# Editing a minibinder against a TonB C-terminal domain-containing protein

The target is a TonB C-terminal domain-containing protein from a Verrucomicrobiota bacterium.

Target sequence: MSQCLVDRGFAALSLITTLLLCGCSSPNLAIEANPMPEKQVATYMTSVTPSSAYDTPPKFLKGYAPFFPAMEAKRRHWGYAVVEFSVRADGATSDIRPIIATAYSFAEEAMYAVQNWRFAPARKHDQPVLVRMRLPFTFRS

Starting binder: MVKVKVKSVKEAREFLKDMGAEGFLKNQKEIFDQVREMGDKEILEVFEQYKEPAEQMEDWFENGKINIL

The predicted pose of the binder on its target:
């Protein structure tokens, strides 16, 4: 536990690691040096959870869209971020990961939005089950 | 429900206030504070930039235009 490089910059604490941290690792994000064309974004929608894992898909109940990042808005940049996350059996989201983005700020806004979404969970044989979703957020000014 | 149909500056301000009041933007406090200080022109500009992500969510969740993985 104490060597966990926990949730903040305890690099001095661990001869083990530099900052920041097992829970403090940078998000696992691929930043696309060559902007991906919109049709290529769709290829990141390949299923992660096979349809046989549930007989009732999750249903979105409540949430807001991500806000356009201020810096990118000033630059009049369009962009995208593909974000993957679990819909838990209780309907909350978890394990929110950026997959690829044209800038980290797009992924950051998308993850903040997803963090607060709520779903009716997916079900199999009337039991709620965890599934993952992957969504391609696009941002155009 | 994520439906966003905004027809006036008053509706845009109220929508953004509701987002902040519901805690969806707590870790985006700067944007929330800026909305309170914005004039009508700035509010409409902010909302135009919000429009596409909001419409995209509507397509996904309300219009069935999503491939659930």
């Amino acid at each position: 536990m104490s060597q966990c490089l926990v949730d903040r910059g305890f690099a001095a604490l661990s001869l083990i690691t530099t900052l920041l941290l097992c829970g403090c690792s940078s998000p696992n994000l691929a930043i696309e040096a060559n902007p991906m064309p919109e049709k290529q974004v769709a290829t990141y929608m390949t299923s992660v959870t096979p349809s046989s894992a549930y007989d009732t898909p999750p249903k979105f109940l409540k949430g807001y869209a991500p806000f356009f990042p201020a810096m990118e808005a000033k630059r009049r940049h369009w962009g995208y971020a593909v974000v993957e996350f679990s819909v838990r059996a209780d309907g909350a989201t978890s394990d929110i990961r950026p997959i690829i983005a044209t800038a980290y700020s797009f992924a950051e806004e998308a993850m903040y939005a997803v963090q607060n979404w709520r779903f009716a969970p997916a079900r199999k044989h009337d039991q709620p089950v965890l599934v993952r979703m992957r969504l391609p957020f696009t941002f155009r000014s | 429900m994520v439906k966003v149909k905004v027809k006036s500056v008053k509706e845009a301000r109220e929508f953004l206030k509701d987002m902040g009041a519901e805690g969806f933007l707590k870790n985006q406090k700067e944007i929330f504070d800026q909305v309170r200080e914005m004039g009508d022109k700035e509010i409409l500009e902010v909302f135009e930039q919000y429009k596409e992500p909001a419409e995209q969510m509507e397509d996904w969740f309300e219009n069935g235009k999503i491939n659930i993985l």

Every structure here, and every gain, loss or tie, is a computed estimate rather than a measurement.

## Candidate 1

Q: Does lysine in place of the binder's Tyr50 make a better binder?

A: No, a far worse one is predicted. From helix 3, Tyr50 lies against target Ala65, Pro66 and Phe67 and hydrogen-bonds to the Ala65 backbone. With lysine, no reliable binding arrangement emerges. A flexible, charged chain is probably a poor substitute for a ring on this nonpolar loop.

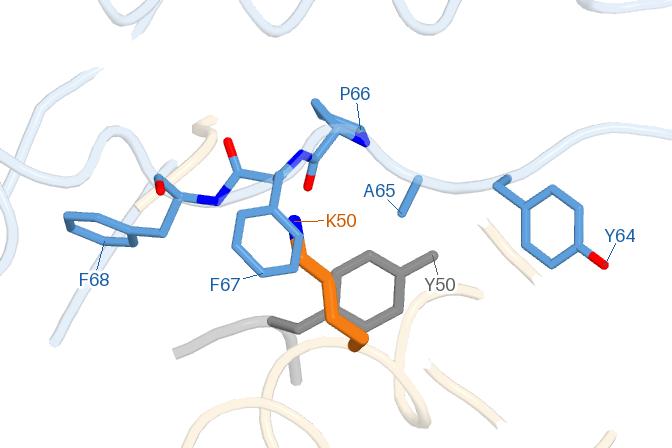
Lysine in place of Tyr50, overlaid on the earlier pose near target Ala65, Pro66 and Phe67, with the old side chain gray, the new one orange and target residues blue. Throughout, dashed lines are the polar contacts of just the one model drawn; only those that persist from model to model count as bonds in the text.

## Candidate 2

Q: Is the interaction likely to be reinforced by arginine in place of the binder's Leu69?

A: No, likely badly undermined. This terminal leucine touches target Met133 and Arg134, whereas the variant cannot be placed with confidence. Bringing a positive charge close to Arg134 may be the trouble.

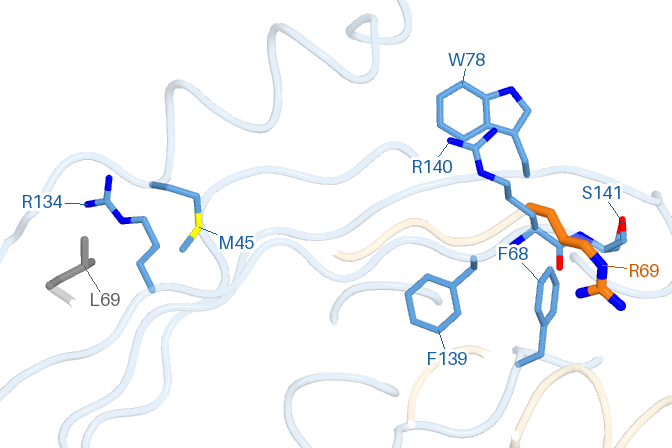
Arginine in place of Leu69, overlaid on the earlier pose, with target Met45 and Arg134 among the residues drawn.

## Candidate 3

Q: Does phenylalanine in place of the binder's Val46 compromise recognition of the target?

A: No, predicted recognition improves. Valine makes no lasting contact from helix 3, but the larger ring reaches target Phe67. That aromatic pairing plausibly outweighs the contacts lost elsewhere with target Tyr64 and Phe139. This candidate becomes the reference, the design that further edits build on and are compared with.

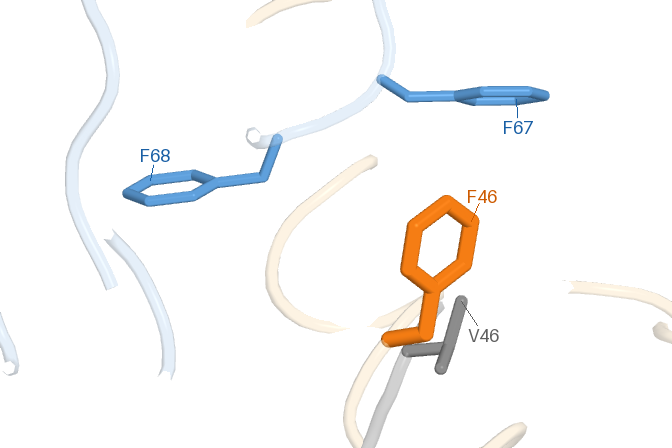
Phenylalanine in place of Val46, with target Phe67 and Phe68.

## Candidate 4

Q: Do threonine in place of Ser8 and leucine in place of Ile66 make the binder better?

A: Yes, the prediction improves. Neither residue at loop position 8 engages the target. In the binder's tail, Leu66 keeps isoleucine's contact with target Leu135 and trades Thr46 for Met133. This greasier partner may explain the gain, though the edits are not separated. Both enter the reference.

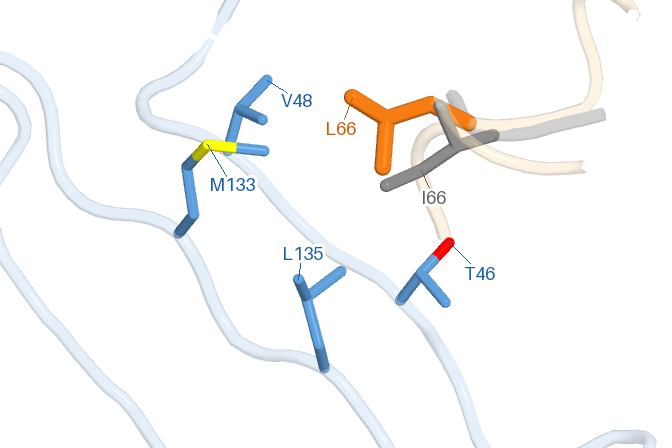
Leucine in place of Ile66, with target Thr46, Met133 and Leu135.

## Candidate 5

Q: Is the interaction likely to be reinforced by methionine in place of the binder's Phe24, tyrosine in place of Gln28 and leucine in place of Phe46?

A: No, likely undermined. In helix 2, Phe24 spans target Lys62, Gly63, Tyr64 and Asn116, of which methionine keeps only Tyr64. Tyr28 reaches target Phe67 but gives up glutamine's hydrogen bond to Glu109 and its contact with Tyr112. Leu46 still meets Phe67. Thinner coverage by helix 2 is a possible cause.

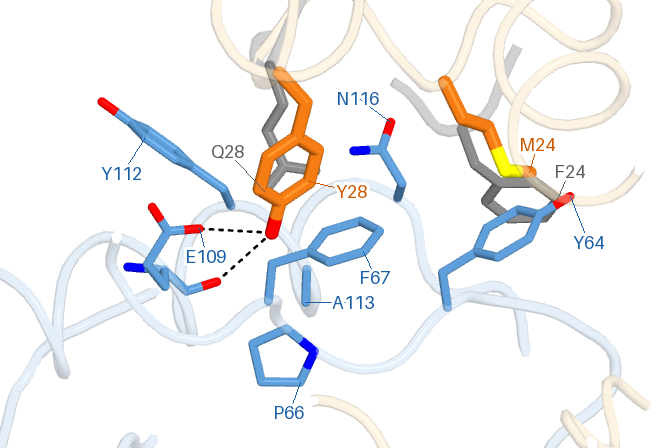
Methionine in place of Phe24 and tyrosine in place of Gln28, with target Tyr64, Phe67, Glu109 and Asn116.

## Candidate 6

Q: Do asparagine in place of the binder's Gln28, leucine in place of Phe46 and valine in place of Glu52 compromise recognition?

A: Yes, severely, in the prediction. The complex has no dependable geometry. Valine cannot reproduce Glu52's hydrogen bond to target Thr138 or salt bridge to Arg140, and the other edits shrink side chains that meet target Glu109 and Phe67. The blame cannot be assigned to any one.

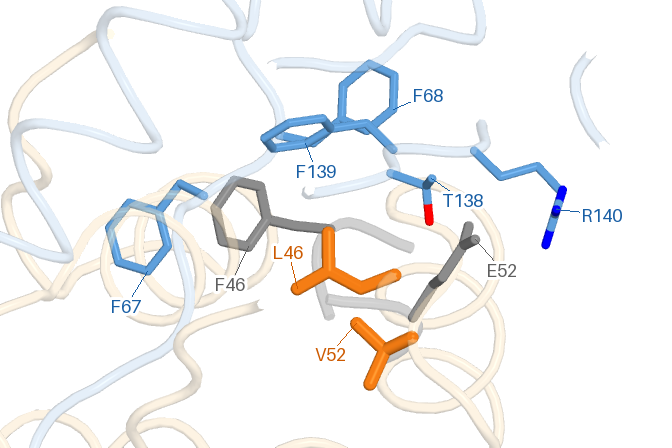
Valine in place of Glu52 and leucine in place of Phe46, overlaid on the earlier pose near target Phe67, Thr138 and Arg140.

## Candidate 7

Q: Do asparagine in place of Asp18 and glutamine in place of Asn67 make the binder better?

A: No, it is predicted to be worse. Position 18 in helix 1 only grazes target Tyr64 either way, and Gln67 in the tail gains a contact with target Met45. These contacts do not explain the decline.

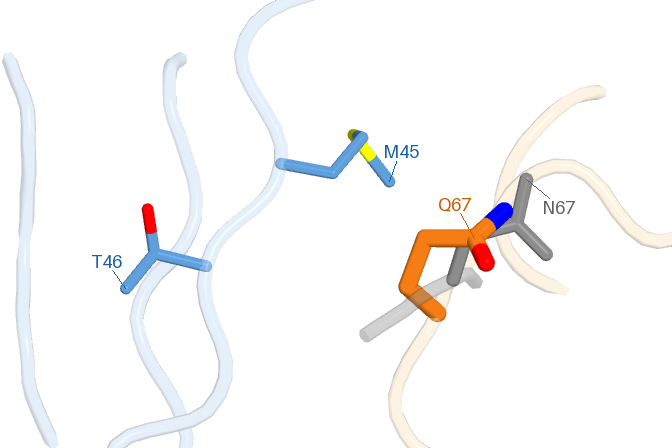
Glutamine in place of Asn67, with target Met45 and Thr46.

## Candidate 8

Q: Is the interaction likely to be reinforced by glutamine in place of the binder's Glu22, asparagine in place of Gln49 and tyrosine in place of Met57?

A: No, likely greatly undermined. The resulting placement is too uncertain to read. In the reference, Glu22 hydrogen-bonds to target Tyr64, Gln49 meets Phe68 and Ser141, and Met57 nestles among Phe60, Tyr64, Ala65 and Trp117. A rigid tyrosine may not fit where methionine bends, but that edit is not isolated.

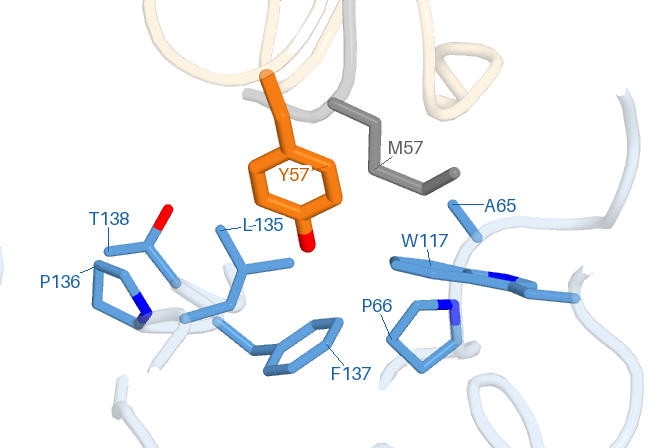
Tyrosine in place of Met57, with target Ala65, Trp117 and Phe137.

## Candidate 9

Q: Does phenylalanine in place of the binder's Glu22 compromise recognition?

A: Yes, predicted recognition suffers. The ring extends from helix 2 across target Lys62, Gly63 and Tyr64, but cannot make glutamate's hydrogen bond to Tyr64. The wider contact apparently fails to repay that loss.

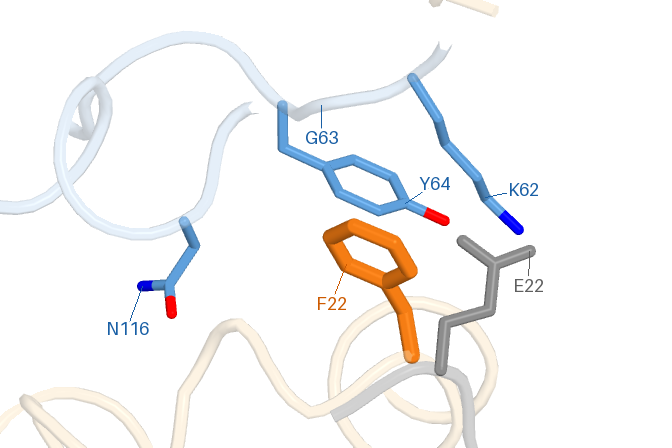
Phenylalanine in place of Glu22, with target Lys62, Gly63 and Tyr64.

## Candidate 10

Q: Do glutamate in place of Gln28, proline in place of Lys41 and leucine in place of Asn67 make the binder better?

A: Yes, far better by prediction. Leu67 settles against target Met45, a good nonpolar match, while Pro41, like the lysine, stays off the target. Glu28 leaves target Tyr112 and Glu109, whose like charge may repel it.

The binder also shifts. In helix 1, its Arg13 now forms a salt bridge with Glu109 and joins its Leu16 against target Phe67, while its Phe15 and Met19 release target Tyr64. The new seating may matter more than any single side chain. All three edits pass into the reference.

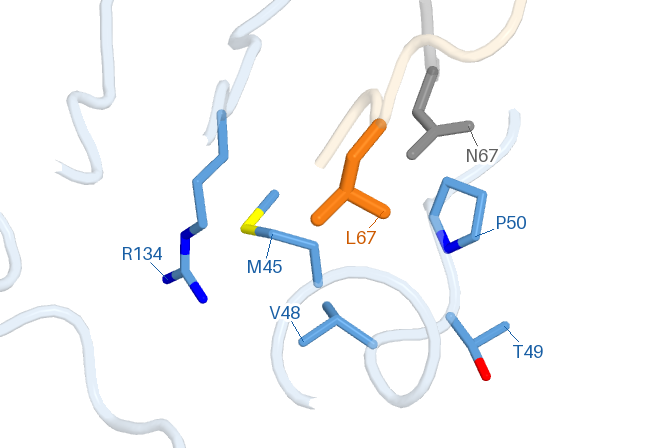
Leucine in place of Asn67 near target Met45, with the old binder overlaid on the new pose.

## Candidate 11

Q: Is the interaction likely to be reinforced by arginine in place of the binder's Gln49, alanine in place of Glu52 and isoleucine in place of Leu66?

A: No, likely left about as is. Arg49 keeps target Phe68 and exchanges a hydrogen bond to Ser141 for contact with Ala73. Ile66 loses target Met133. Ala52 forfeits the bonds to target Thr138 and Arg140 but removes a negative charge near Glu38, so gains and losses may cancel. The reference stays.

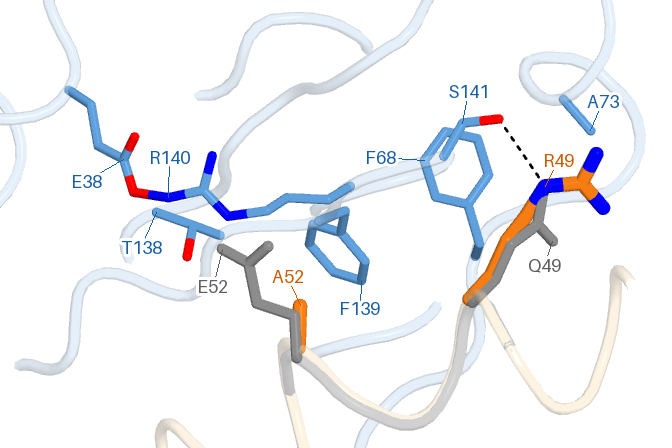
Arginine in place of Gln49 and alanine in place of Glu52, with target Glu38, Phe68, Ala73 and Arg140.

## Candidate 12

Q: Do methionine in place of the binder's Lys17, leucine in place of Ala54 and leucine in place of Phe61 compromise recognition?

A: Yes, it is expected to weaken. Met17 preserves contact with target Tyr64 and Phe67, and Leu54 leans more firmly on Ala65. However, Phe61 in helix 3 reaches target Phe60, Trp117 and Phe119, and leucine reaches only Phe60. The binder's Gln56 also loses a hydrogen bond to the target Pro136 backbone. An underfilled aromatic pocket is a reasonable suspect.

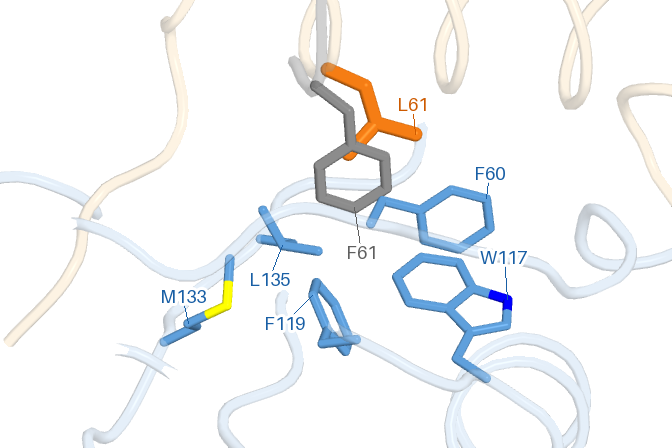
Leucine in place of Phe61, with target Phe60, Trp117 and Phe119.

## Candidate 13

Q: Do methionine in place of Glu45, aspartate in place of Glu52 and arginine in place of Leu66 make the binder better?

A: No, the prediction is much worse. Position 45 loses a faint contact with target Ser141. The shorter Asp52 keeps its charge but only brushes target Arg140, and Arg66 leaves Met133 for Pro57. The binder moves, and its Gln56 loses its hold on target Pro136 and Phe137. This loosening along the target's strand may account for the drop.

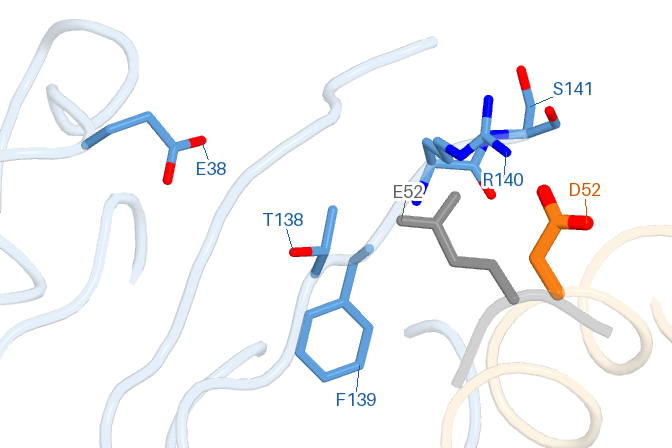
Aspartate in place of Glu52, with target Glu38, Thr138 and Arg140.

## Candidate 14

Q: Is the interaction likely to be reinforced by tyrosine in place of the binder's Phe46 and asparagine in place of Gln49?

A: No, likely sharply undermined. Tyr46 keeps target Phe67 and adds a hydrogen bond to the Phe68 backbone, while Asn49 loses the bond to Ser141. The binder repositions, pulling its Arg13 from target Phe67 and Glu109, and its Lys17 from Tyr64. Those losses may outweigh the new bond.

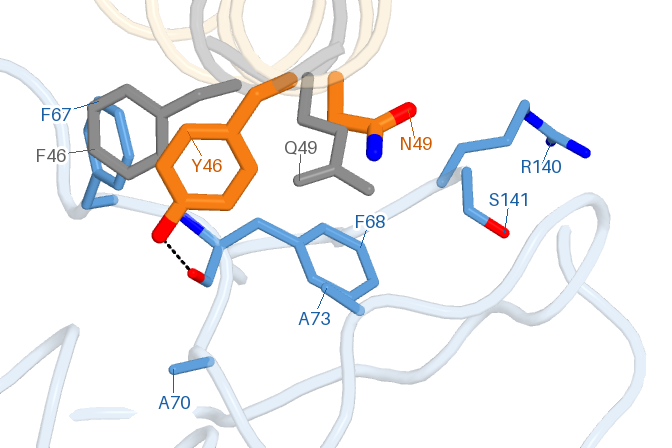
Asparagine in place of Gln49 and tyrosine in place of Phe46, with target Phe67, Phe68 and Ser141.

## Candidate 15

Q: Does leucine in place of the binder's Ile68 compromise recognition?

A: Yes, the predicted loss is large. Ile68 rests the tail on target Tyr54 and Pro58, whereas leucine only skims Thr46 and Ser47, and the pose changes. Since the two residues are isomers, branching shape probably matters here.

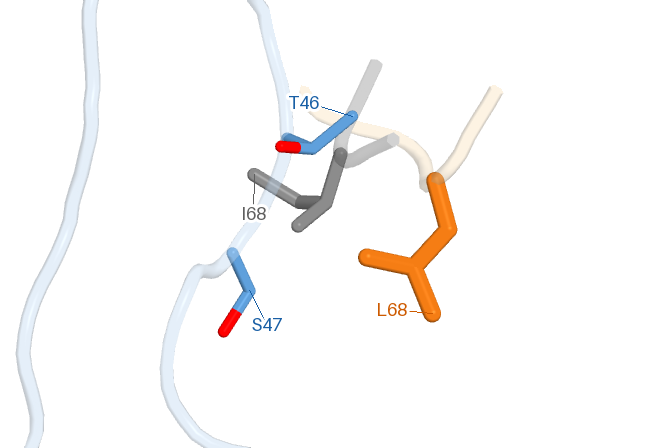
Leucine in place of Ile68 near target Thr46 and Ser47, with the old binder overlaid on the new pose.

## Candidate 16

Q: Does tyrosine in place of Phe46, on its own, make the binder better?

A: No, a much poorer one is predicted. The ring still meets target Phe67, but the binder's Arg13 and Lys17 lose the same contacts as in candidate 14. The added hydroxyl is thus enough for a large drop, perhaps by disturbing how helix 1 sits.

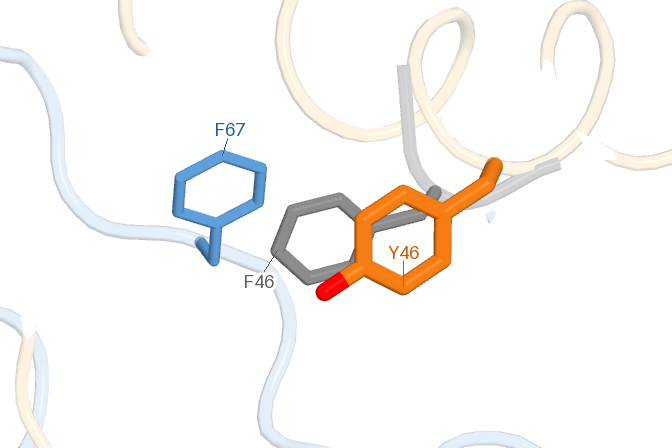
Tyrosine in place of Phe46, with target Phe67.

## Candidate 17

Q: Is the interaction likely to be reinforced by phenylalanine in place of the binder's Pro53 and glutamate in place of Leu67?

A: No, likely undermined. Pro53 in helix 3 touches target Ala65 and Pro66, while phenylalanine spreads over Pro66, Phe67, Phe68, Thr138 and Phe139. Yet Glu67 loses target Met45, and the binder's Gln49 and Glu52 lose hydrogen bonds to Ser141 and Thr138. Either crowding by the ring or the lost tail contact could be responsible.

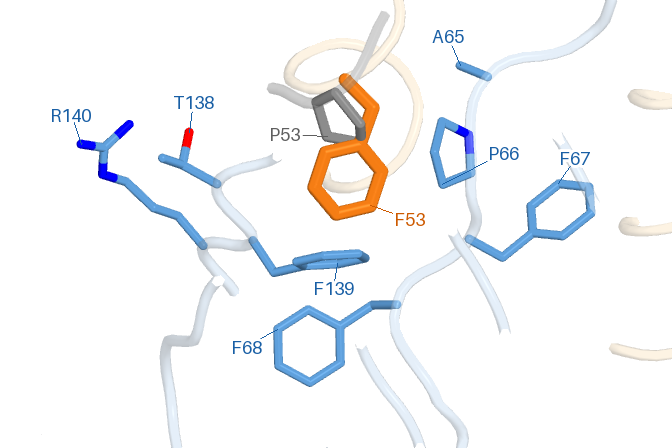
Phenylalanine in place of Pro53, with target Pro66, Phe67, Phe68 and Phe139.

## What the target wants

Candidate 10 is the best design overall, predicted to be far better than the start. It carries Thr8, Glu28, Pro41, Phe46, Leu66 and Leu67.

Final binder: MVKVKVKTVKEAREFLKDMGAEGFLKNEKEIFDQVREMGDPEILEFFEQYKEPAEQMEDWFENGKLLIL

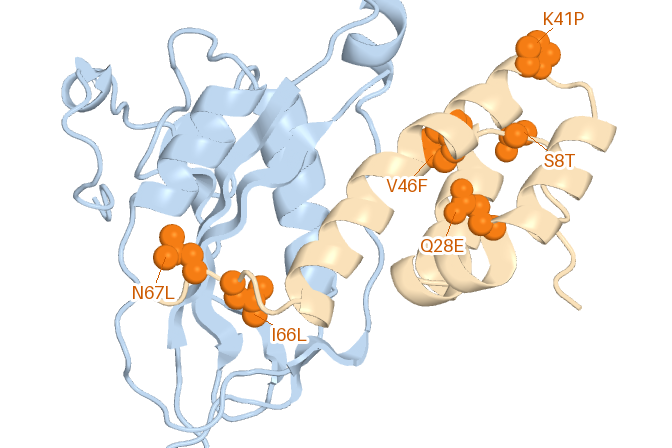
The whole final complex, with the target pale blue, the binder pale orange and side chains that differ from the start as orange spheres.

The predictions favor a largely nonpolar face on the binder's helix 3. Phe46 and Tyr50 cover target Phe67, with Tyr50 also bonding to the Ala65 backbone. Flexible Met57 and aromatic Phe61 fill the area around target Phe60 and Trp117. Trp60 and the hydrogen-bonding Gln56 follow the target strand from Leu135 to Thr138, though neither is itself edited.

At the edges, the favored design pairs binder Arg13 with target Glu109 and sets the nonpolar Leu66, Leu67 and Ile68 against target Met133, Met45 and the Tyr54/Pro58 patch, respectively. Binder Gln49 and Glu52 add polar bonds, but can be replaced in at least one combination.

As single edits, the predictions disfavor lysine at binder position 50, arginine at 69, phenylalanine at 22, tyrosine at 46 and leucine at 68. They favor preserving fit over simply adding contacts, since even a hydroxyl or a moved methyl group can unsettle distant parts of the modelled interface.